Scientist: The binder covers a mostly helical surface of NusB, a transcription antitermination protein from Gammaproteobacteria, where hydrophobic patches lie among charged and polar side chains.

The target sequence is MSDAHQGTGASAAAANRTTGKGERKVGPGGGRKGPRKPSRARQKRLSRERAVQALYQWDLSAGQASSIRQEILDTQEFSKADVGFFELLFNGVSHDPDSVDAELQRALDRPIAELDPIERAVLRLAAYELATQLDTPARVIINEGVEITRRFGADNGHRYVNGVLDKLARYLRPLEMKPR

The starting design, a 75-residue minibinder, is DDDDDDVRIFRAQLKIMLRFFKPFMSKEDYEKFLEELEELDNLEELFEFYAQLKEYFEEAFEEAFRRDDDDDDDD

In silico complex, binder last:
Amino acid sequence: MSDAHQGTGASAAAANRTTGKGERKVGPGGGRKGPRKPSRARQKRLSRERAVQALYQWDLSAGQASSIRQEILDTQEFSKADVGFFELLFNGVSHDPDSVDAELQRALDRPIAELDPIERAVLRLAAYELATQLDTPARVIINEGVEITRRFGADNGHRYVNGVLDKLARYLRPLEMKPR
Amino acid sequence: DDDDDDVRIFRAQLKIMLRFFKPFMSKEDYEKFLEELEELDNLEELFEFYAQLKEYFEEAFEEAFRRDDDDDDDD
């Protein structure tokens, strides 16, 4: 009964093209002469995306974490991502998911098992990063999770993720989130 | 201006971080970090603790998940 959620909104989304054709100015040097070295922030963004993909596969396939990690490392253009950051995030969650889920549950109004699997993977990753990576601002972590959900998750999932992560950050980053 | 609420809040935040690192620590080291954290009473000390804990974790994490391609295989 709960799996009757219709994540099939592709056709409706296509009908809602609204704004348009903002003019676009291609700056000089927009062409590529060869591969660009991505910025540190972009490397971390790619690492988060790969970690969500790995966590999703790990969550659903009952596969071994090491095998899933290696498959992601082998099949992606991982030279543009921070491998160490990917491994830190993925291993941090998959090694002890119960601890991560205990904190995540504090921000949820329903059991974790009822979440969409992409949302669950994003929320687990963000919970780990919020708790352990204090040099990265909470807003960055939230925005990255929302964006991953927007690209890979079900329709409107990103709005749900945004609300949960805002609340979760108040638990995991209370000093940073406190109004002053 | 020591805001006792801010110190209490940040200490609690660091306890959560320590709990997330607990699986990668010996029980003895976890308890030593936790005991140290309870003794700190200002934000400056807590930030230094964070840096110390982060450094410890990076070493412990590398040990726990040592990559196969760099472990003395080529003896």
């Amino acid at each position: 009964m709960s799996d009757a959620h219709q994540g099939t909104g592709a056709s409706a989304a296509a009908a809602n093209r609204t704004t348009g054709k903002g003019e676009r100015k291609v700056g000089p040097g927009g062409g590529r002469k060869g591969p660009r070295k991505p910025s540190r922030a972009r490397q971390k963004r790619l690492s988060r995306e790969r970690a969500v993909q790995a966590l999703y596969q790990w969550d659903l396939s009952a596969g071994q974490a090491s095998s899933i990690r290696q498959e992601i490392l082998d099949t992606q253009e991982f030279s543009k991502a921070d491998v160490g950051f990917f491994e830190l995030l993925f291993n941090g969650v998959s090694h002890d998911p119960d601890s991560v889920d205990a904190e995540l549950q504090r921000a949820l109004d329903r059991p974790i098992a009822e979440l969409d699997p992409i949302e669950r993977a994003v929320l687990r990753l963000a919970a780990y990063e919020l708790a352990t990576q204090l040099d990265t601002p909470a807003r960055v972590i939230i925005n990255e999770g929302v964006e991953i959900t927007r690209r890979f998750g079900a329709d409107n999932g990103h709005r749900y993720v945004n609300g949960v992560l805002d609340k979760l950050a108040r638990y995991l980053r209370p000093l940073e989130m406190k109004p002053r | 201006d020591d805001d006792d609420d801010d110190v209490r809040i940040f200490r609690a935040q660091l306890k959560i971080m320590l709990r997330f690192f607990k699986p990668f620590m010996s029980k003895e080291d976890y308890e030593k970090f936790l005991e140290e954290l309870e003794e700190l009473d200002n934000l400056e000390e807590l930030f230094e603790f964070y840096a110390q804990l982060k450094e410890y974790f990076e070493e412990a994490f590398e040990e726990a998940f040592r990559r196969d391609d760099d472990d003395d295989d080529d003896d």

How do the two meet?

Colleague: Every structure and outcome here is computed by predicting the complex, and none is measured. The binder's first helix runs from target L175 to the patch around Y128 and T132. Its third helix reaches target D135, L88 and N91.

Scientist: In step 1, do F47->Y and D68->E give the target a stronger partner than the starting design?

Colleague: No, the prediction is for an equivalent one, so neither mutation is kept. Binder F47 makes no lasting contact, and tyrosine only grazes target L175. Neither acid at position 68 engages the target.

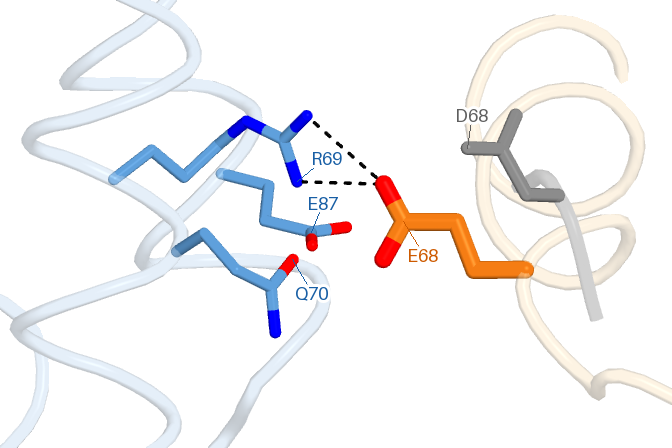
D68->E near target R69, Q70 and E87, with the old side chain gray, the new one orange and target residues blue. Each close-up shows one of several predicted models, with close polar atoms joined by dashes; the description keeps to bonds found in a majority of the models.

Scientist: Step 2 pairs F47->Y with D75->A. How does its affinity compare with the best design so far?

Colleague: Its predicted affinity closely matches that of the start, which we retain. Both positions, one in the third helix and one at the chain's end, stay clear of the target before and after.

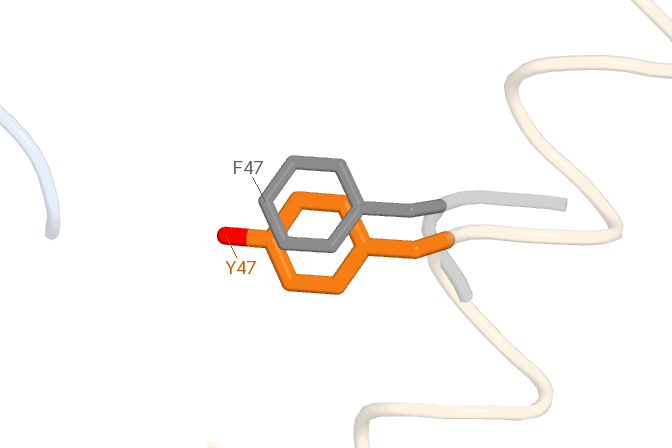
F47->Y, with no target residue close enough to draw.

Scientist: Would step 3, F10->L with Q13->D, make binding worse or better?

Colleague: Far worse, by prediction, and the model cannot place the binder reliably. In the start's first helix, F10 rests against target L134 and L175, and Q13 against target R173 and P174. A smaller hydrophobe might loosen that fit, and a short acid might be costly to bury, but this step cannot separate them.

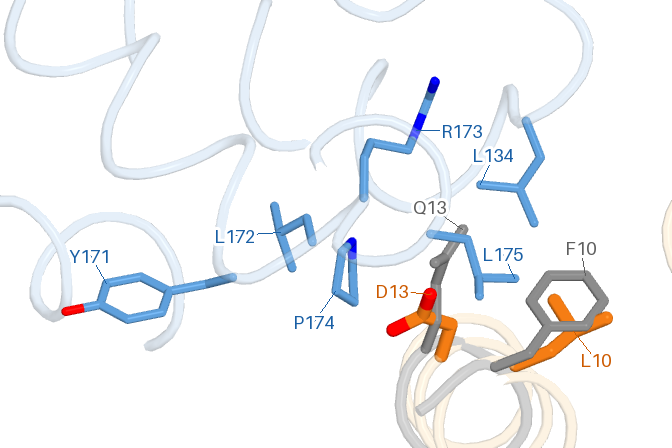
Q13->D and F10->L beside target L134, R173, P174 and L175.

Scientist: Is complex formation favored or disfavored by L14->I and F57->I in step 4?

Colleague: Neither, as modelled, so the start stays. Binder position 14 skims target L134 either way, while I57 keeps little of the ring's contact with target L88. The binder shifts, losing contacts with target D96, E87 and E103, but its F21 reaches target Y128, which may compensate.

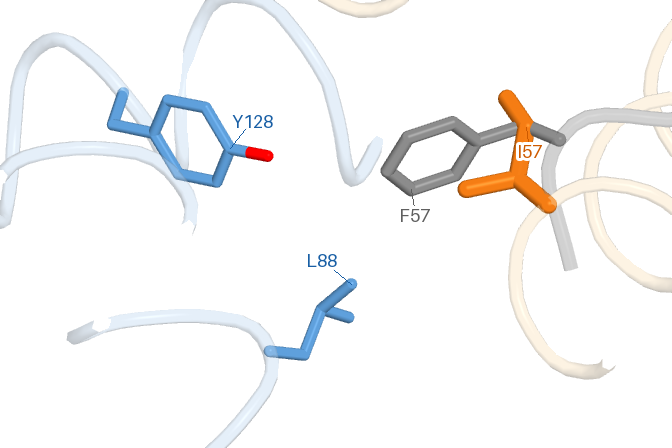
F57->I near target L88 and Y128.

Scientist: Does step 5, with R19->E, F24->Y and F61->W, make a stronger partner?

Colleague: No, a weaker one is predicted. Reversing the charge at binder position 19 removes its salt bridge to target E103. In the shifted pose, Y24 in the binder's loop still meets target H95, while W61 keeps target E87 and L88 but loses N91. The lost bridge is a plausible cause, though it also disappears in step 4 without an overall penalty.

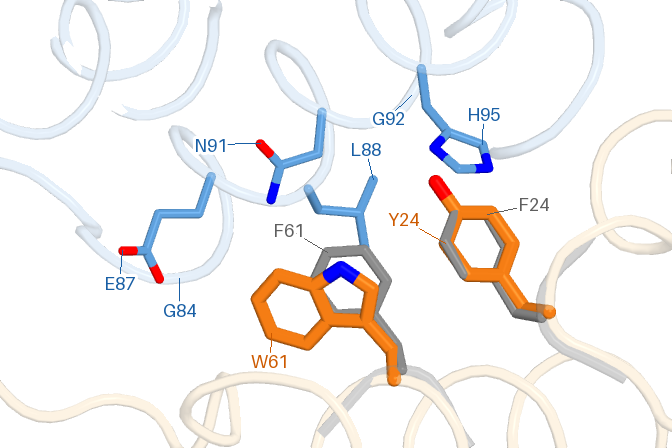
F61->W and F24->Y near target E87, L88, N91 and H95, with the old binder laid onto the new pose.

Scientist: How does affinity fare in step 6, with I16->V, F20->I and F65->V?

Colleague: It is predicted to fall short of the start. Binder F20 spreads across target S99, V100, E103, Y128, A131 and T132, whereas isoleucine holds only Y128 and T132. V16 loses target L172, and V65 gives up target N91 and H95 to brush E87. Every side chain shrinks, so the lost packing may add up, even though binder F21 gains target Y128.

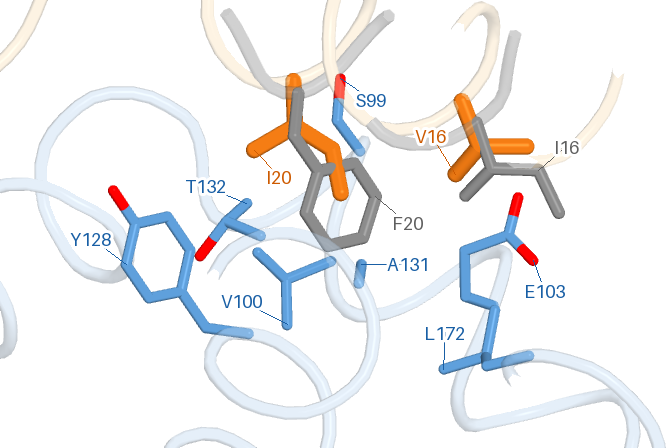
F20->I and I16->V among target V100, E103, Y128, T132 and L172.

Scientist: Would F20->I with F65->I, in step 7, bind worse or better?

Colleague: Worse, the model predicts. Again I20 reaches only target Y128 and T132, and I65 merely brushes target E87. Binder I16 is intact, so a setback doesn't require changing it, but positions 20 and 65 both remain suspects.

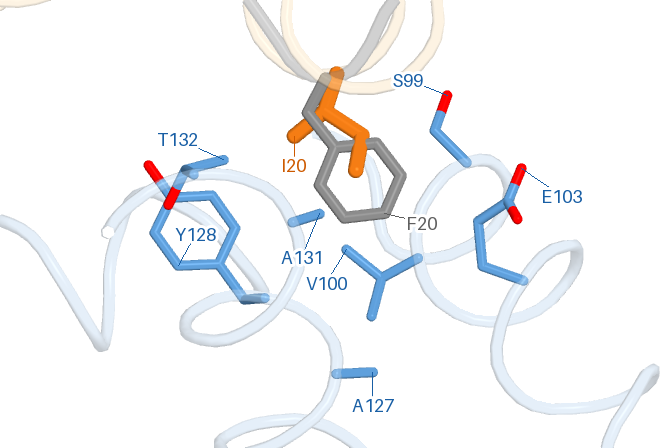
F20->I amid target S99, V100, E103, Y128, A131 and T132.

Scientist: Is the complex favored by step 8, with F20->N, F21->Y and F65->T?

Colleague: It is strongly disfavored in the prediction, with no dependable arrangement of the chains. All these mutations add polarity where phenylalanines lay against the target, including F21 at target T132. Asparagine probably suits the patch around target V100 and Y128 poorly, though its share is unknown. The start remains the best design so far.

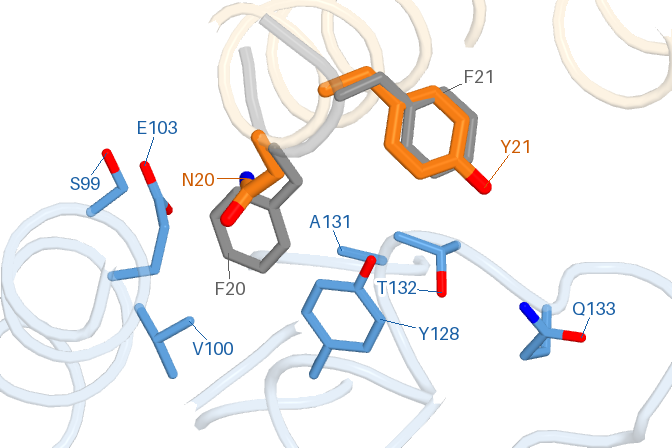
F20->N and F21->Y near target V100, Y128 and T132, with the variant laid onto the earlier design's pose.

Scientist: Do D2->E, F47->Y and F61->Q give the target a stronger partner in step 9?

Colleague: Yes, a stronger one is predicted, and all three are carried forward. Binder F61 lay against target E87, L88 and N91. Glutamine still touches L88 and adds a hydrogen bond to its backbone, which phenylalanine's ring cannot make. The pose shifts, bringing binder F24 against target G92. Since binder E2 and Y47 make no lasting contact, Q61 is the likeliest contributor, although it isn't tested alone.

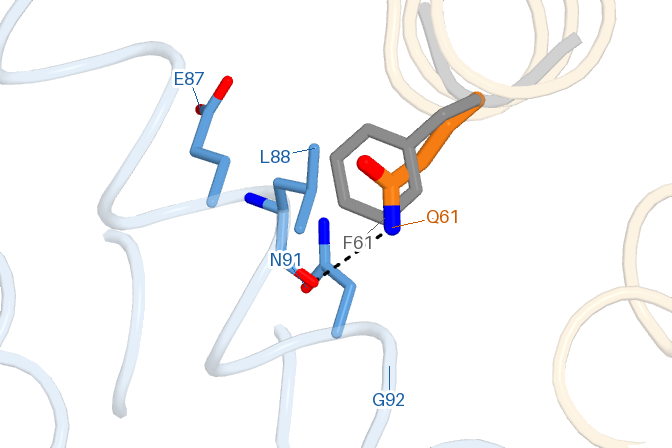
F61->Q beside target E87, L88, N91 and G92, with the old binder laid onto the new pose.

Scientist: How does step 10, E48->T with A51->Y, compare with that design in affinity?

Colleague: The predictions match closely, so neither is adopted. In the third helix, T48 drops a glancing contact with target G7 and T8. Y51 reaches target D135, which alanine did not, and hydrogen-bonds to it. An exposed bond may do little more than replace one to water.

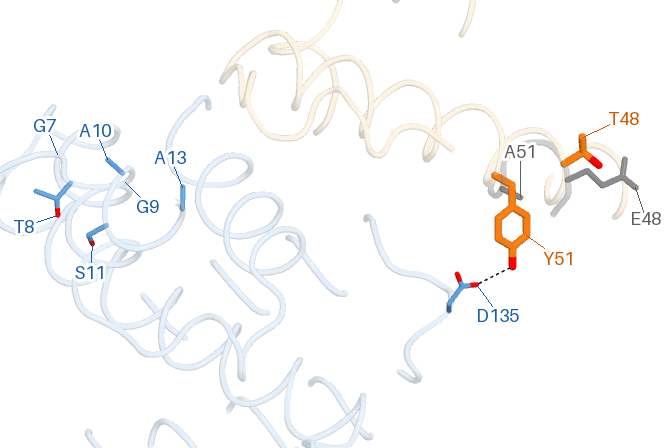
E48->T and A51->Y with target G7, T8 and D135.

Scientist: Would F65->I and D68->E together, in step 11, make binding worse or better?

Colleague: Better, as predicted, and this becomes the best design so far. I65 keeps target N91 but leaves H95, while the longer acid at binder position 68 now rests against H95 and hydrogen-bonds to it. Binder K54 also gains a hydrogen bond to target Q133. Both mutations appeared earlier in variants that brought no gain, so the benefit may depend on their pairing or on the pose from step 9.

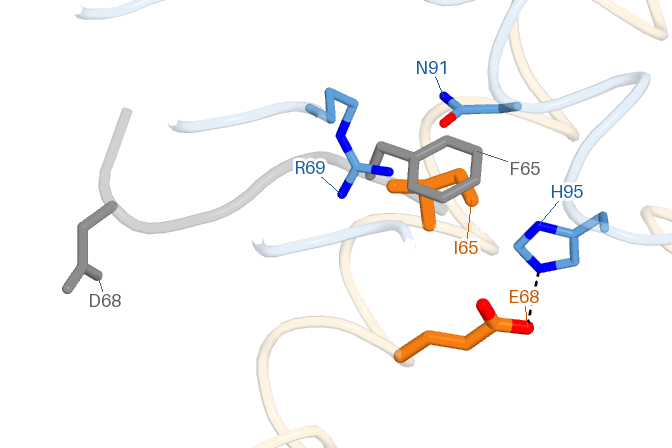
F65->I and D68->E near target R69, N91 and H95.

Scientist: Do D3->E, F10->L and F20->L favor or disfavor the complex in step 12?

Colleague: Predicted formation is essentially unaffected, and they aren't kept. Binder position 3 stays free. L10 retains target L175 but loses L134, and L20 retains target S99, V100, Y128 and T132. Binder M17 loses target A131, while Q13 gains a bond to target L175's backbone. Leucine covers more of the patch than isoleucine did at position 20, which may explain its tolerance. The result also casts suspicion on Q13->D in step 3, though the background differs.

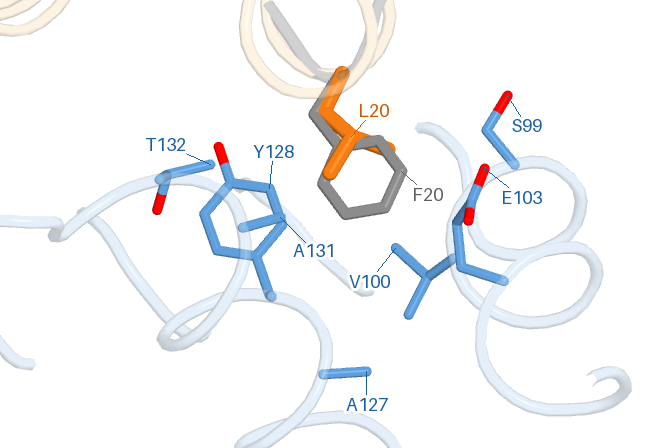
F20->L with target S99, V100, Y128 and T132.

Scientist: Does step 13, D3->E with P23->S, yield a stronger partner?

Colleague: No, a weaker one in the model. Binder E3 remains free, and S23 touches target D96 as proline did. Binder K54 loses its bond to target Q133, while F57 gains target Y128. These contacts don't clearly explain the drop; proline's rigidity may help shape the loop after the first helix.

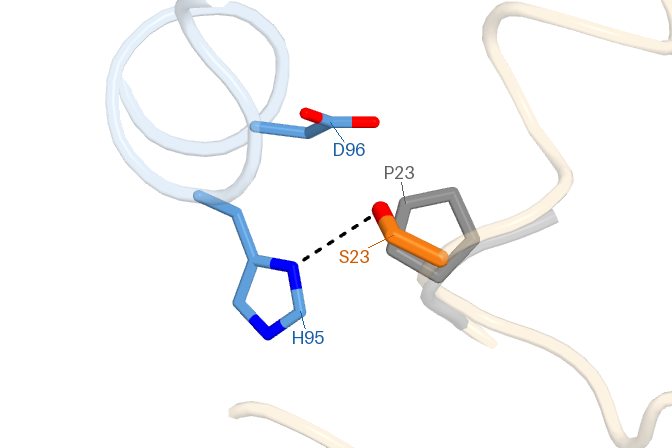
P23->S beside target H95 and D96.

Scientist: How does affinity compare in step 14, with Y50->L and D72->Q?

Colleague: It is predicted to be about level, so step 11's design stays. Leucine still touches target L134 but cannot make tyrosine's hydrogen bonds to the backbone of target L134 and D135. Binder F10 loses target L134 and K54 its bond to Q133, while Q72 in the tail preserves a bond to target S66. Why the losses cost so little is unclear.

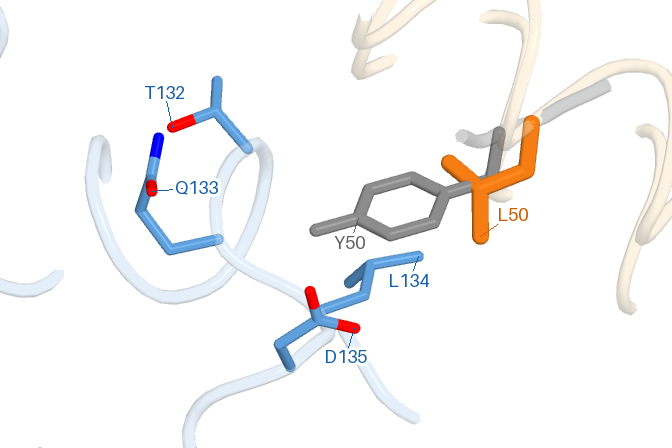
Y50->L next to target Q133, L134 and D135.

Scientist: Would Q13->W, F24->M and D74->L, in step 15, bind worse or better?

Colleague: Far worse, computationally, with no trustworthy docking. Binder Q13 had fitted against target L172 and P174, where tryptophan may be too bulky. Methionine removes the ring that covered target G92 and H95, and binder D74 had no contact to lose. No single mutation can be blamed.

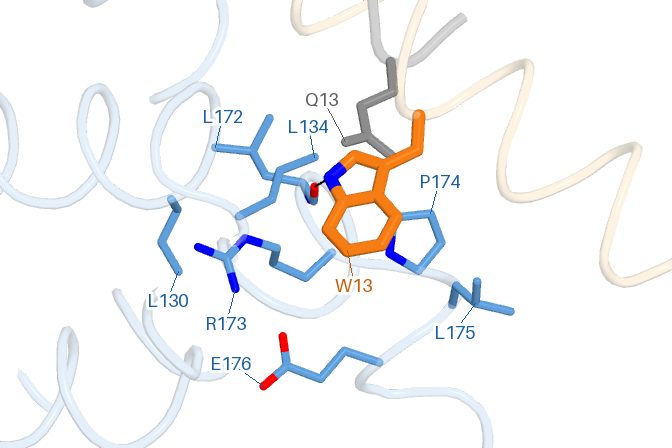
Q13->W near target L172, R173, P174 and L175.

Scientist: Is the complex favored or disfavored by K54->R and D69->S in step 16?

Colleague: Neither, according to the prediction, so both are left out. Arginine preserves the salt bridge to target D135 but not the bond to Q133. Serine gives up binder D69's bridge to target R69, suggesting that this peripheral pair is dispensable. Binder M17 gains target L134, while Y50 loses its bond to target D135's backbone.

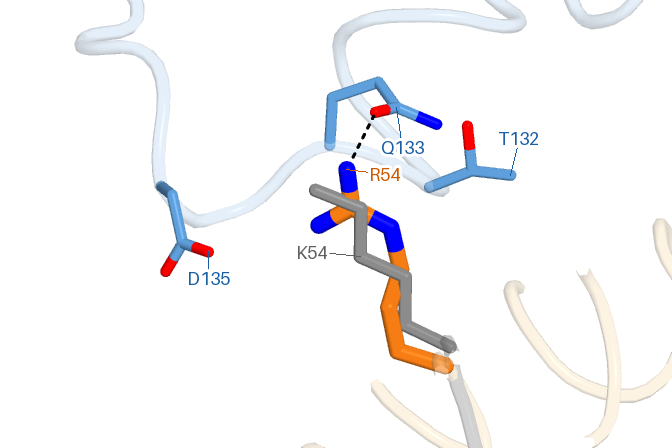
K54->R near target T132, Q133 and D135.

Scientist: Do Q13->E and F24->L make a stronger partner in step 17?

Colleague: No, a weaker one is expected. E13 trades target L172 for R173 and bonds to target L175's backbone, while L24 keeps target H95 but loses G92. Binder I65 and E68 turn to target R69, and E68's bond to H95 disappears, as do binder contacts with target A131 and N91. The new contacts apparently fail to repay the losses, and either mutation could be responsible.

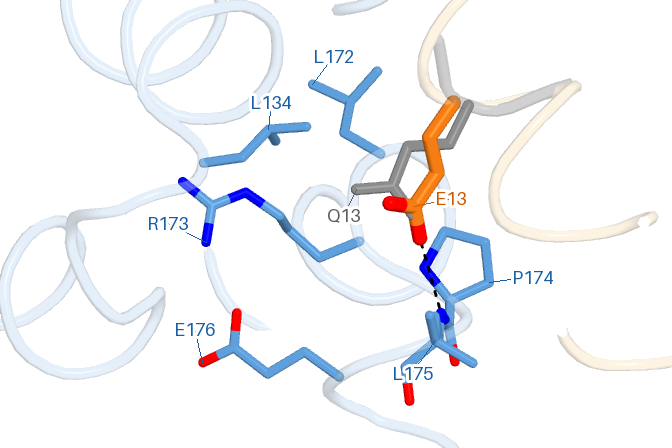
Q13->E beside target L172, R173, P174 and L175.

Scientist: Which design comes out best overall?

Colleague: The one from step 11, carrying D2->E, F47->Y, F61->Q, F65->I and D68->E. It has a confidently modelled interface and is predicted to bind far better than the start.

Its sequence is DEDDDDVRIFRAQLKIMLRFFKPFMSKEDYEKFLEELEELDNLEELYEFYAQLKEYFEEAQEEAIRREDDDDDDD

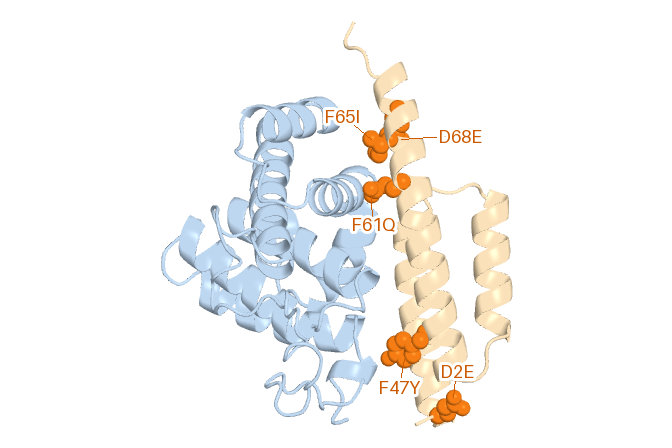
The final complex, with the target pale blue, the binder pale orange and side chains that differ from the start as orange spheres.

Scientist: What does this target want from a binder?

Colleague: The predictions favor a hydrophobic face on the first helix, with phenylalanine or leucine at binder position 20 against target V100, Y128 and T132, and at position 10 against target L175. They favor keeping binder Q13 beside target P174, R19 opposite target E103, and P23 and F24 in the loop by target D96 and H95.

On the third helix, they favor a positive side chain at 54 facing target D135, Q61 bonding to target L88's backbone, and I65 against target N91 together with E68 reaching target H95.

They argue against acids or tryptophan at binder position 13, isoleucine or asparagine at 20, and serine at 23, although each of these comes with other mutations, so the individual blame remains an inference.